The starting design was a 75-residue minibinder, and it settled into no reliable position on its target, a thioesterase from Hyphomicrobiales. All structures and binding effects described here were computed, not measured.

Target sequence: MAETGRIDISEVQVAYRDIDMHGFLHSHAYLAYAEAALLQFWRHRPRVEDEPLFVVRKVECGYHRGLKLDEIARLTVRIDKIGGRSVGFNVLIEVEKELAADVEMTWMAADPESREPAPLPEEIRDWLYQFLP

Starting design: ERFRAVRRRTRDGLVIFLRDEDDPSYVLIAFRRDGDGVRATRYAFPVLPNSPLRRAALRIEAEYADELLRVRRRQ

The two are predicted to dock like this:
Amino acid sequence: MAETGRIDISEVQVAYRDIDMHGFLHSHAYLAYAEAALLQFWRHRPRVEDEPLFVVRKVECGYHRGLKLDEIARLTVRIDKIGGRSVGFNVLIEVEKELAADVEMTWMAADPESREPAPLPEEIRDWLYQFLP
Amino acid sequence: ERFRAVRRRTRDGLVIFLRDEDDPSYVLIAFRRDGDGVRATRYAFPVLPNSPLRRAALRIEAEYADELLRVRRRQ
Repeated sequence: MAETGRIDISEVQVAYRDIDMHGFLHSHAYLAYAEAALLQFWRHRPRVEDEPLFVVRKVECGYHRGLKLDEIARLTVRIDKIGGRSVGFNVLIEVEKELAADVEMTWMAADPESREPAPLPEEIRDWLYQFLP
Repeated sequence: ERFRAVRRRTRDGLVIFLRDEDDPSYVLIAFRRDGDGVRATRYAFPVLPNSPLRRAALRIEAEYADELLRVRRRQ
């Protein structure tokens, strides 16, 4: 029995250390912000024994708008899909309701020793279903 | 350099393939136009979070994305 449609929202204020020589957020900072939001979301997952490694299989980032110093980015974490061995995430980065970037990230569960794909733990799958659209 | 890189310009962008000579890991990075913006897609197998290959791929992706965004913004 799973509820769906939950969303995870966080905010980050653009810091001077993340600004390039032209006054805009470095492209790598978009990814860092999205990863941080995703990791904060991920920390709430159920604890399981013998958890597999989660490795990044695919990242896709659409860059639509620059971000300037002191702007506040709103990051929305969503689940795009849940597979037997993988999870697809989407992180939207918005400023004042304007889309600045969209980040799609696919994680693959892997056996720590063999590095081969491993099943996504059932408890984690069940928890993730709450965040499907 | 430890990594082998192949770069290929396409009609809509750029494709970069990175491979670690000492590890079966690889990264493919594709850049393409997305309206007035840029879209970058990175595939990796199997690349651990702290691996040198992942770090190199992130630097390359950021460098090309920054350049492509600056050029498009000036126009």

The first variant changed the binder's arginine 54 to tryptophan, and predicted affinity was essentially unaltered. With either residue at this helix position, the binder could not be placed reliably, so there were no contacts to compare. Arginine was retained.

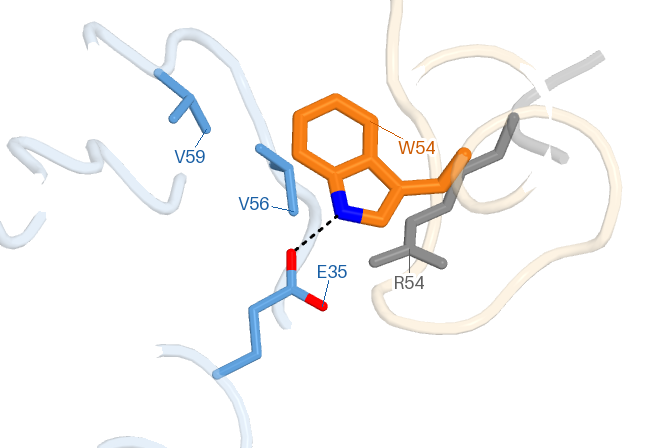
Arginine 54 to tryptophan, with the old side chain in gray, the new one in orange, and target residues Glu35, Val56 and Val59 in blue. Throughout, dashed lines are the polar contacts of just the one model drawn; the description keeps to bonds found in a majority of the models.

The predicted effect of changing proline 46 to aspartate was an improvement. The binder now had a defined pose, although Asp46, in a loop, made no lasting contact with the target. Contacts did not explain the gain; removing proline's backbone restriction may have let the loop settle. This became the best design so far.

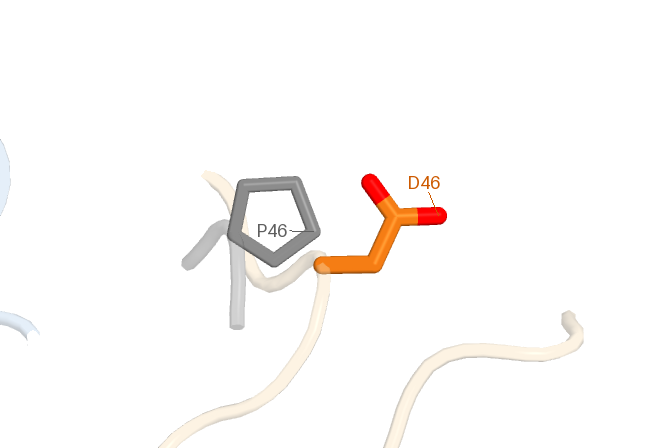
Proline 46 to aspartate, with no target residue near enough to be shown.

Changing aspartate 66 to arginine was predicted to be very harmful. From the binder's helix, Asp66 had rested on the target's Ser27 and hydrogen-bonded to it, backbone included, despite the like charge of target Asp20 nearby. With arginine, the defined pose disappeared. A short hydrogen-bond acceptor probably mattered more here than relief of repulsion, and aspartate stayed.

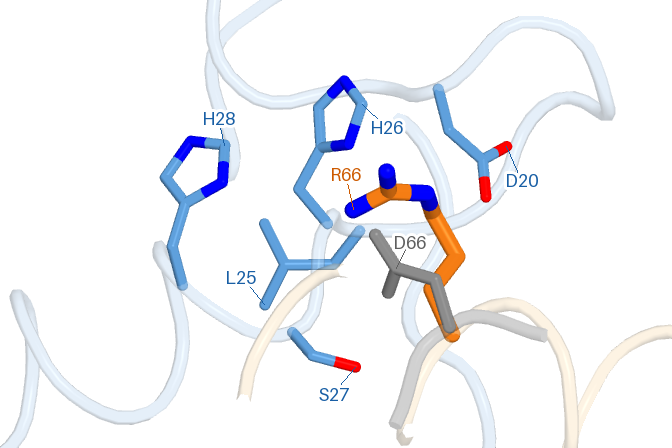
Aspartate 66 to arginine, overlaid on the earlier pose, with target Asp20, Leu25, His26, Ser27 and His28.

Converting arginine 32 to phenylalanine sharply lowered modelled affinity. Arg32, on the binder's third strand, had formed a salt bridge with target Glu60. An uncharged ring could not replace that pairing, which may explain why the variant had no dependable placement. It was discarded.

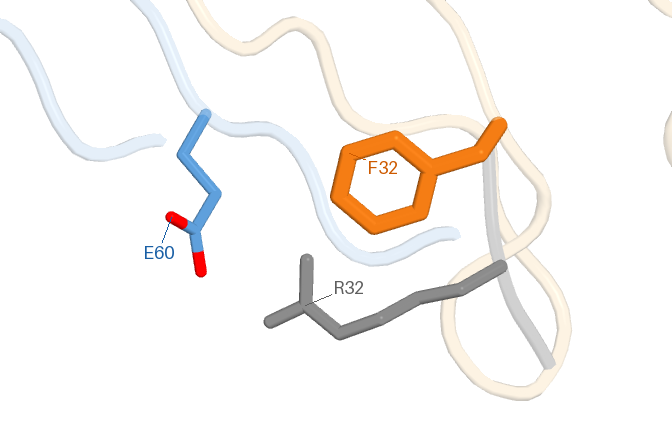
Arginine 32 to phenylalanine, overlaid on the earlier pose, with target Glu60.

For tyrosine 43 to arginine, the computed binding outlook was negative. Tyr43, on the fourth strand, had lain against target Lys58, and without it the pose became uncertain. An aromatic ring can cover the hydrocarbon stem of a lysine, whereas arginine would bring another positive charge close. Tyrosine was kept.

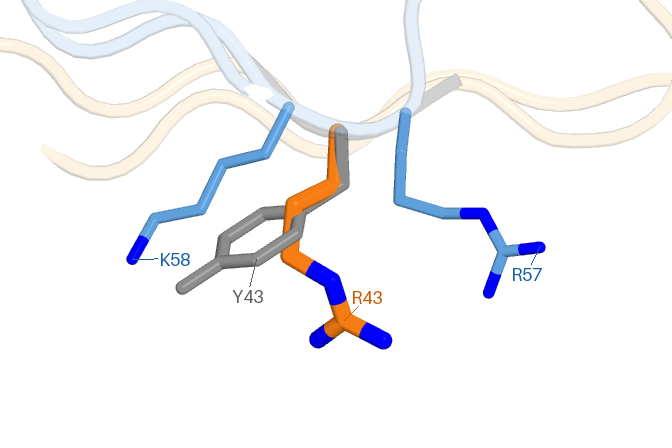
Tyrosine 43 to arginine, with target Arg57 and Lys58.

Changing arginine 54 to glutamine left predicted affinity about the same. Arginine had only brushed target Glu35, and glutamine grazed Glu35, Val56, Val59 and Met105. Elsewhere, the binder's Ala44 and Val47 engaged target Val56, its Leu48 moved from target Arg115 to Leu53, and some like-charge encounters vanished. These rearrangements brought no clear net benefit and were not carried forward.

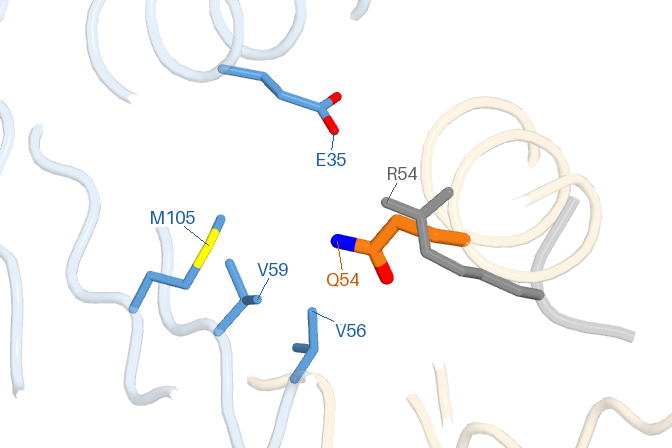
Arginine 54 to glutamine, with target Glu35, Val56, Val59 and Met105.

The modelled effect of glutamate 21 to aspartate was neutral. Neither side chain at this binder loop position held a contact with the target, and the charge was conserved. The best design so far stood.

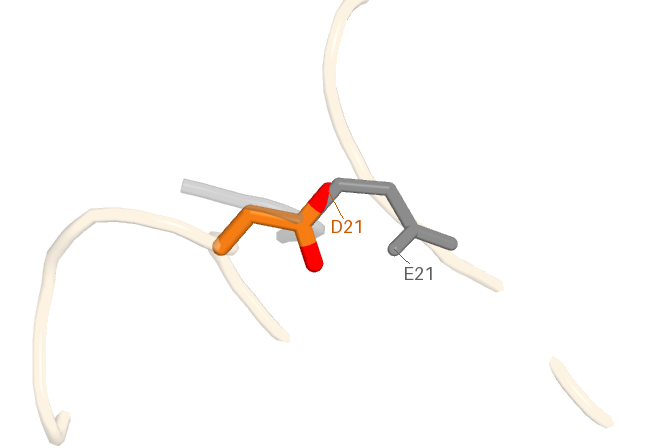
Glutamate 21 to aspartate, with no target residue within drawing range.

Changing alanine 44 to leucine was predicted to be highly beneficial. Ala44, on the fourth strand, had offered only a backbone hydrogen bond to target Arg57. Leucine preserved it and added packing against Val56 and Arg57, probably covering surface that a methyl group could not reach. In the binder's helix, Leu58 also came to rest on target Leu31, and Glu61 hydrogen-bonded to target Tyr63. The substitution was adopted.

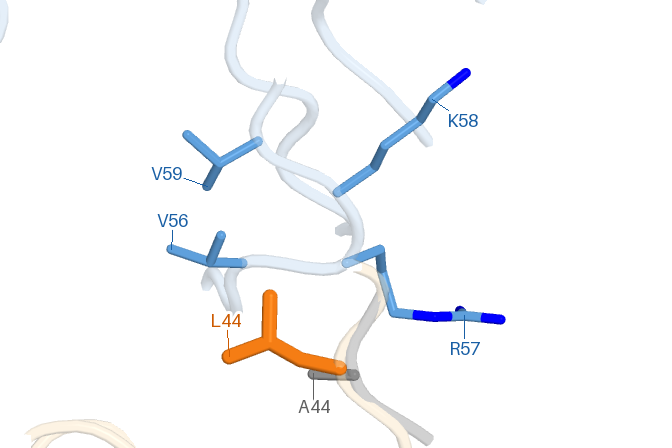
Alanine 44 to leucine, with target Val56, Arg57, Lys58 and Val59.

Converting tyrosine 43 to aspartate greatly reduced expected affinity. The ring's contact with target Lys58 was lost, along with any reliable pose, even though aspartate was opposite in charge to the lysine. Since both charges had now fared worse than tyrosine, the position appeared to need a broad packing surface. Tyr43 remained.

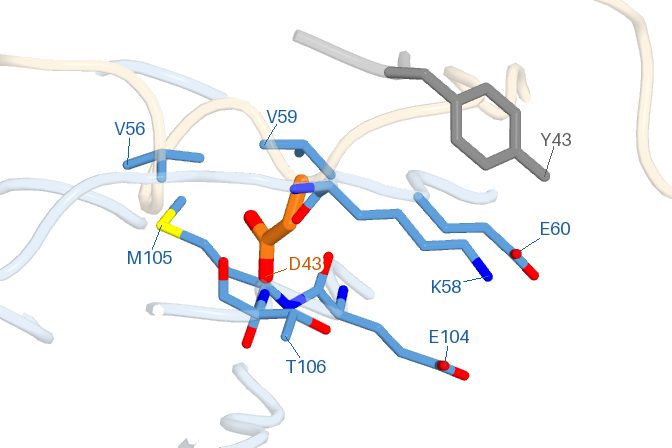
Tyrosine 43 to aspartate, overlaid on the earlier pose, with target Val56, Lys58, Val59, Glu60, Glu104, Met105 and Thr106.

For arginine 42 to tryptophan, the predicted outlook was strongly negative. Both residues, on the fourth strand, packed on target Val59 and bonded to its backbone. The binder gained contacts from Leu44 to target Lys58 and from Asp66 to target His26, but its helix residues Leu58 and Ala62 left target Leu31 and Ser27. The bulky indole may have pushed the helix aside, and it was not kept.

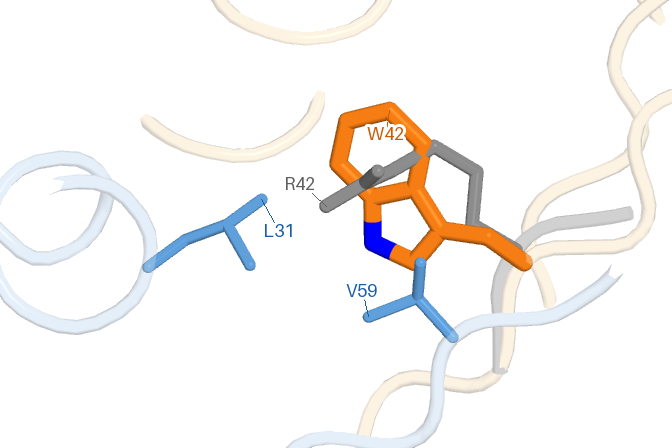
Arginine 42 to tryptophan, with target Leu31 and Val59.

Changing glycine 37 to phenylalanine severely compromised computed affinity. Gly37, on the fourth strand, had just skimmed target Tyr63 and His64, and the variant could not be positioned with confidence. There may have been no room for a ring, or the backbone may have needed a conformation that glycine adopts most easily. Glycine stayed.

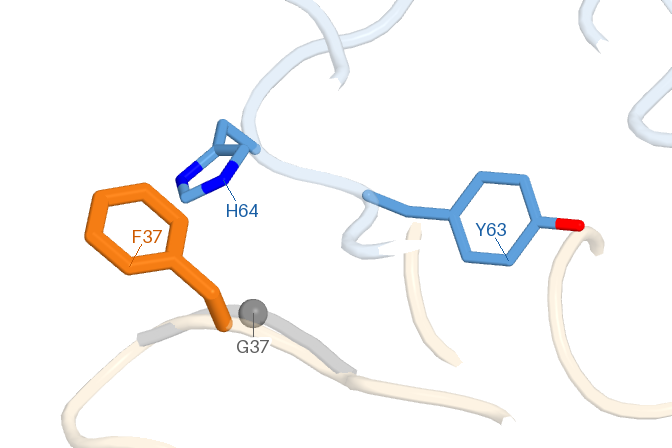
Glycine 37 to phenylalanine, with target Tyr63 and His64.

The effect of arginine 54 to phenylalanine was a predicted improvement. In the best design so far, Arg54 had formed a salt bridge with target Glu35. Phenylalanine gave this up and packed on target Val56, beside which the binder's Leu44 already lay. Covering that nonpolar patch was apparently worth more than the ion pair, and Phe54 was carried forward.

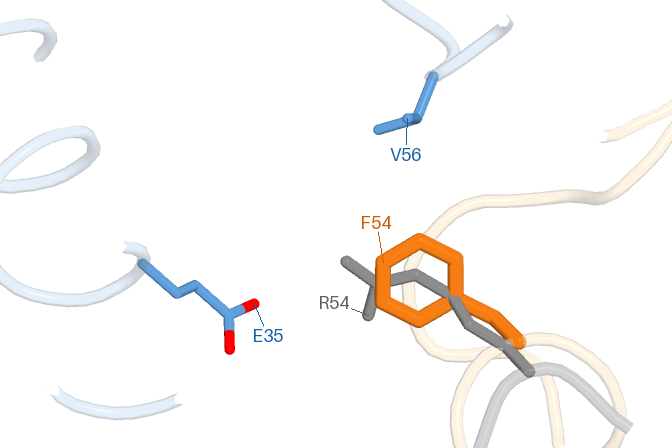
Arginine 54 to phenylalanine, with target Glu35 and Val56.

Changing phenylalanine 54 to tryptophan was harmful to modelled binding. Tryptophan still lay on target Val56, but the binder's Leu44 lost that residue and its Leu48 lost target Arg115. The larger ring seemed to crowd its neighbors, and tryptophan had offered no advantage in the starting design either. Phenylalanine was retained.

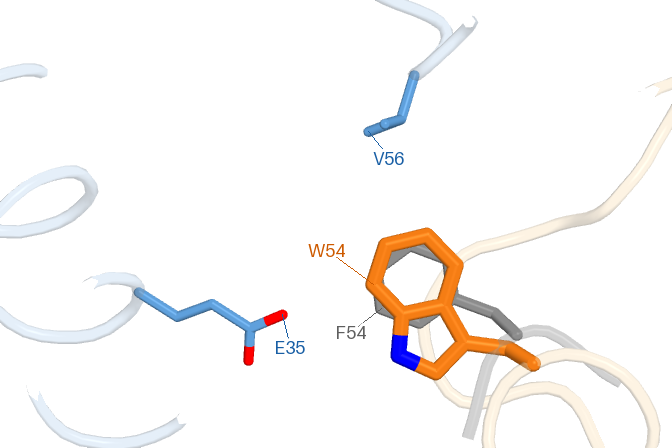
Phenylalanine 54 to tryptophan, with target Glu35 and Val56.

Converting threonine 41 to valine lowered predicted affinity substantially. Valine, similar in shape, preserved this strand position's packing on target Lys58 and Glu60 but could not make threonine's hydrogen bond to Glu60. Beyond that bond, a methyl group may have been a poor replacement for a hydroxyl among charged neighbors. The variant was set aside.

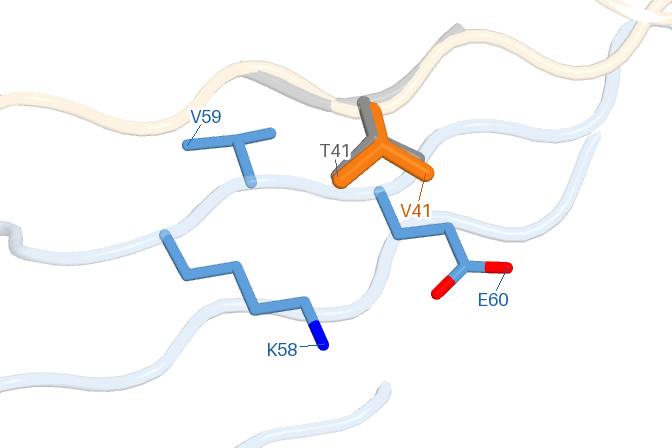
Threonine 41 to valine, with target Lys58, Val59 and Glu60.

For arginine 70 to asparagine, the computed binding outlook was neutral. Arg70, in the helix, had leaned on target His22, whereas the shorter asparagine only grazed His22 and Asp20. The binder's Asp66 also drew near the like-charged Asp20. This peripheral site appeared tolerant, and arginine was left in place.

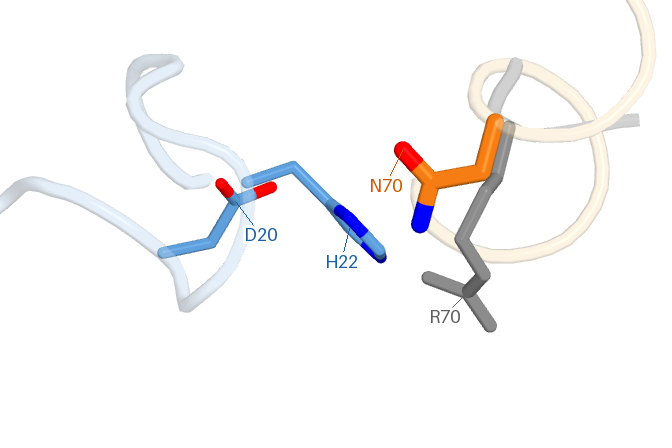
Arginine 70 to asparagine, with target Asp20 and His22.

Changing valine 47 to methionine markedly weakened predicted affinity. Val47, in a loop, had made only glancing contact with target Val55. Met47 formed a backbone hydrogen bond with target Val56, on which the binder's Pro49 now packed, while Thr41 lost its bond to target Glu60 and Leu48 left target Arg115. This mixed exchange did not readily explain so large a drop. Valine was kept.

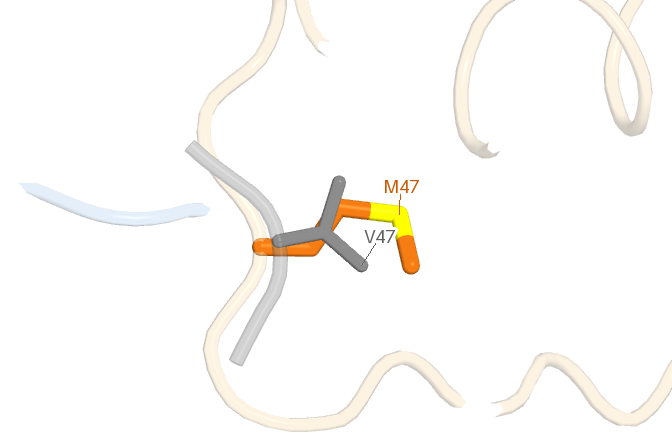
Valine 47 to methionine, with no target residue close enough to appear.

The modelled effect of arginine 42 to methionine was an improvement. Methionine preserved the backbone bond and packing with target Val59. The binder's Val47 gained a backbone bond to target Val56, and its Leu48 and Pro49 settled on target Leu53 and Val56, although Thr41 no longer bonded to target Glu60. Similar shifts had accompanied the methionine at position 47, so they were unlikely to be the whole explanation. More probably, a slender, uncharged side chain suited Val59 better than charged arginine or bulky tryptophan. Met42 was adopted.

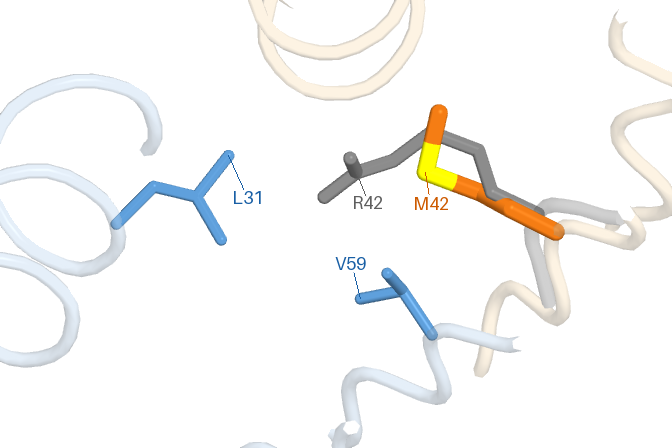
Arginine 42 to methionine, with target Leu31 and Val59.

This variant was the best overall. Carrying Met42, Leu44, Asp46 and Phe54, it had a well-defined modelled interface and was predicted to bind far better than the starting design.

Final design: ERFRAVRRRTRDGLVIFLRDEDDPSYVLIAFRRDGDGVRATMYLFDVLPNSPLFRAALRIEAEYADELLRVRRRQ

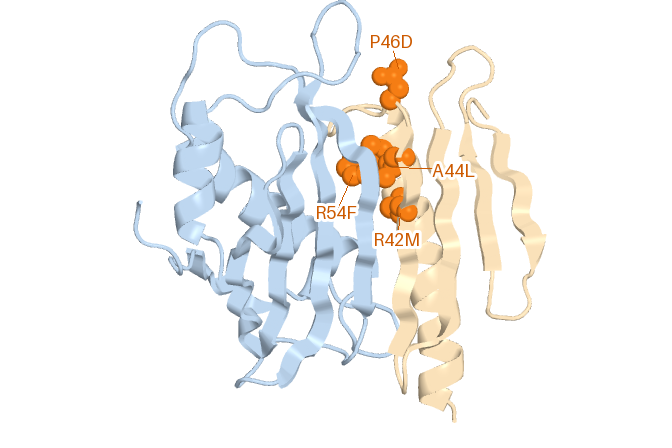
The final complex, with the target in pale blue, the binder in pale orange, and side chains that differ from the start as orange spheres.

The predictions favored a binder that paired with a target strand, with backbone bonds running from binder residues 38, 40, 42, 44 and 47 to target Tyr63, Cys61, Val59, Arg57 and Val56. They favored moderately sized nonpolar side chains alongside: the binder's Met42 on target Val59, Leu44 on Val56 and Arg57, and Phe54 on Val56, Val59 and Met105. Binder Leu58 covered target Leu31.

Around the target's charged Lys58 and Glu60, the preferred binder residues were aromatic Tyr43, hydroxyl-bearing Thr41 and positive Arg32, with Arg39 also bridging to Glu60 and Asp102. Farther out, the predictions favored the short acceptor Asp66 at target Ser27, and aspartate over proline at binder position 46, where it ultimately paired with target Arg115. They weighed against tryptophan at 42 or 54, a ring at 32 or 37, arginine or aspartate at 43, valine at 41, methionine at 47 and charge reversal at 66.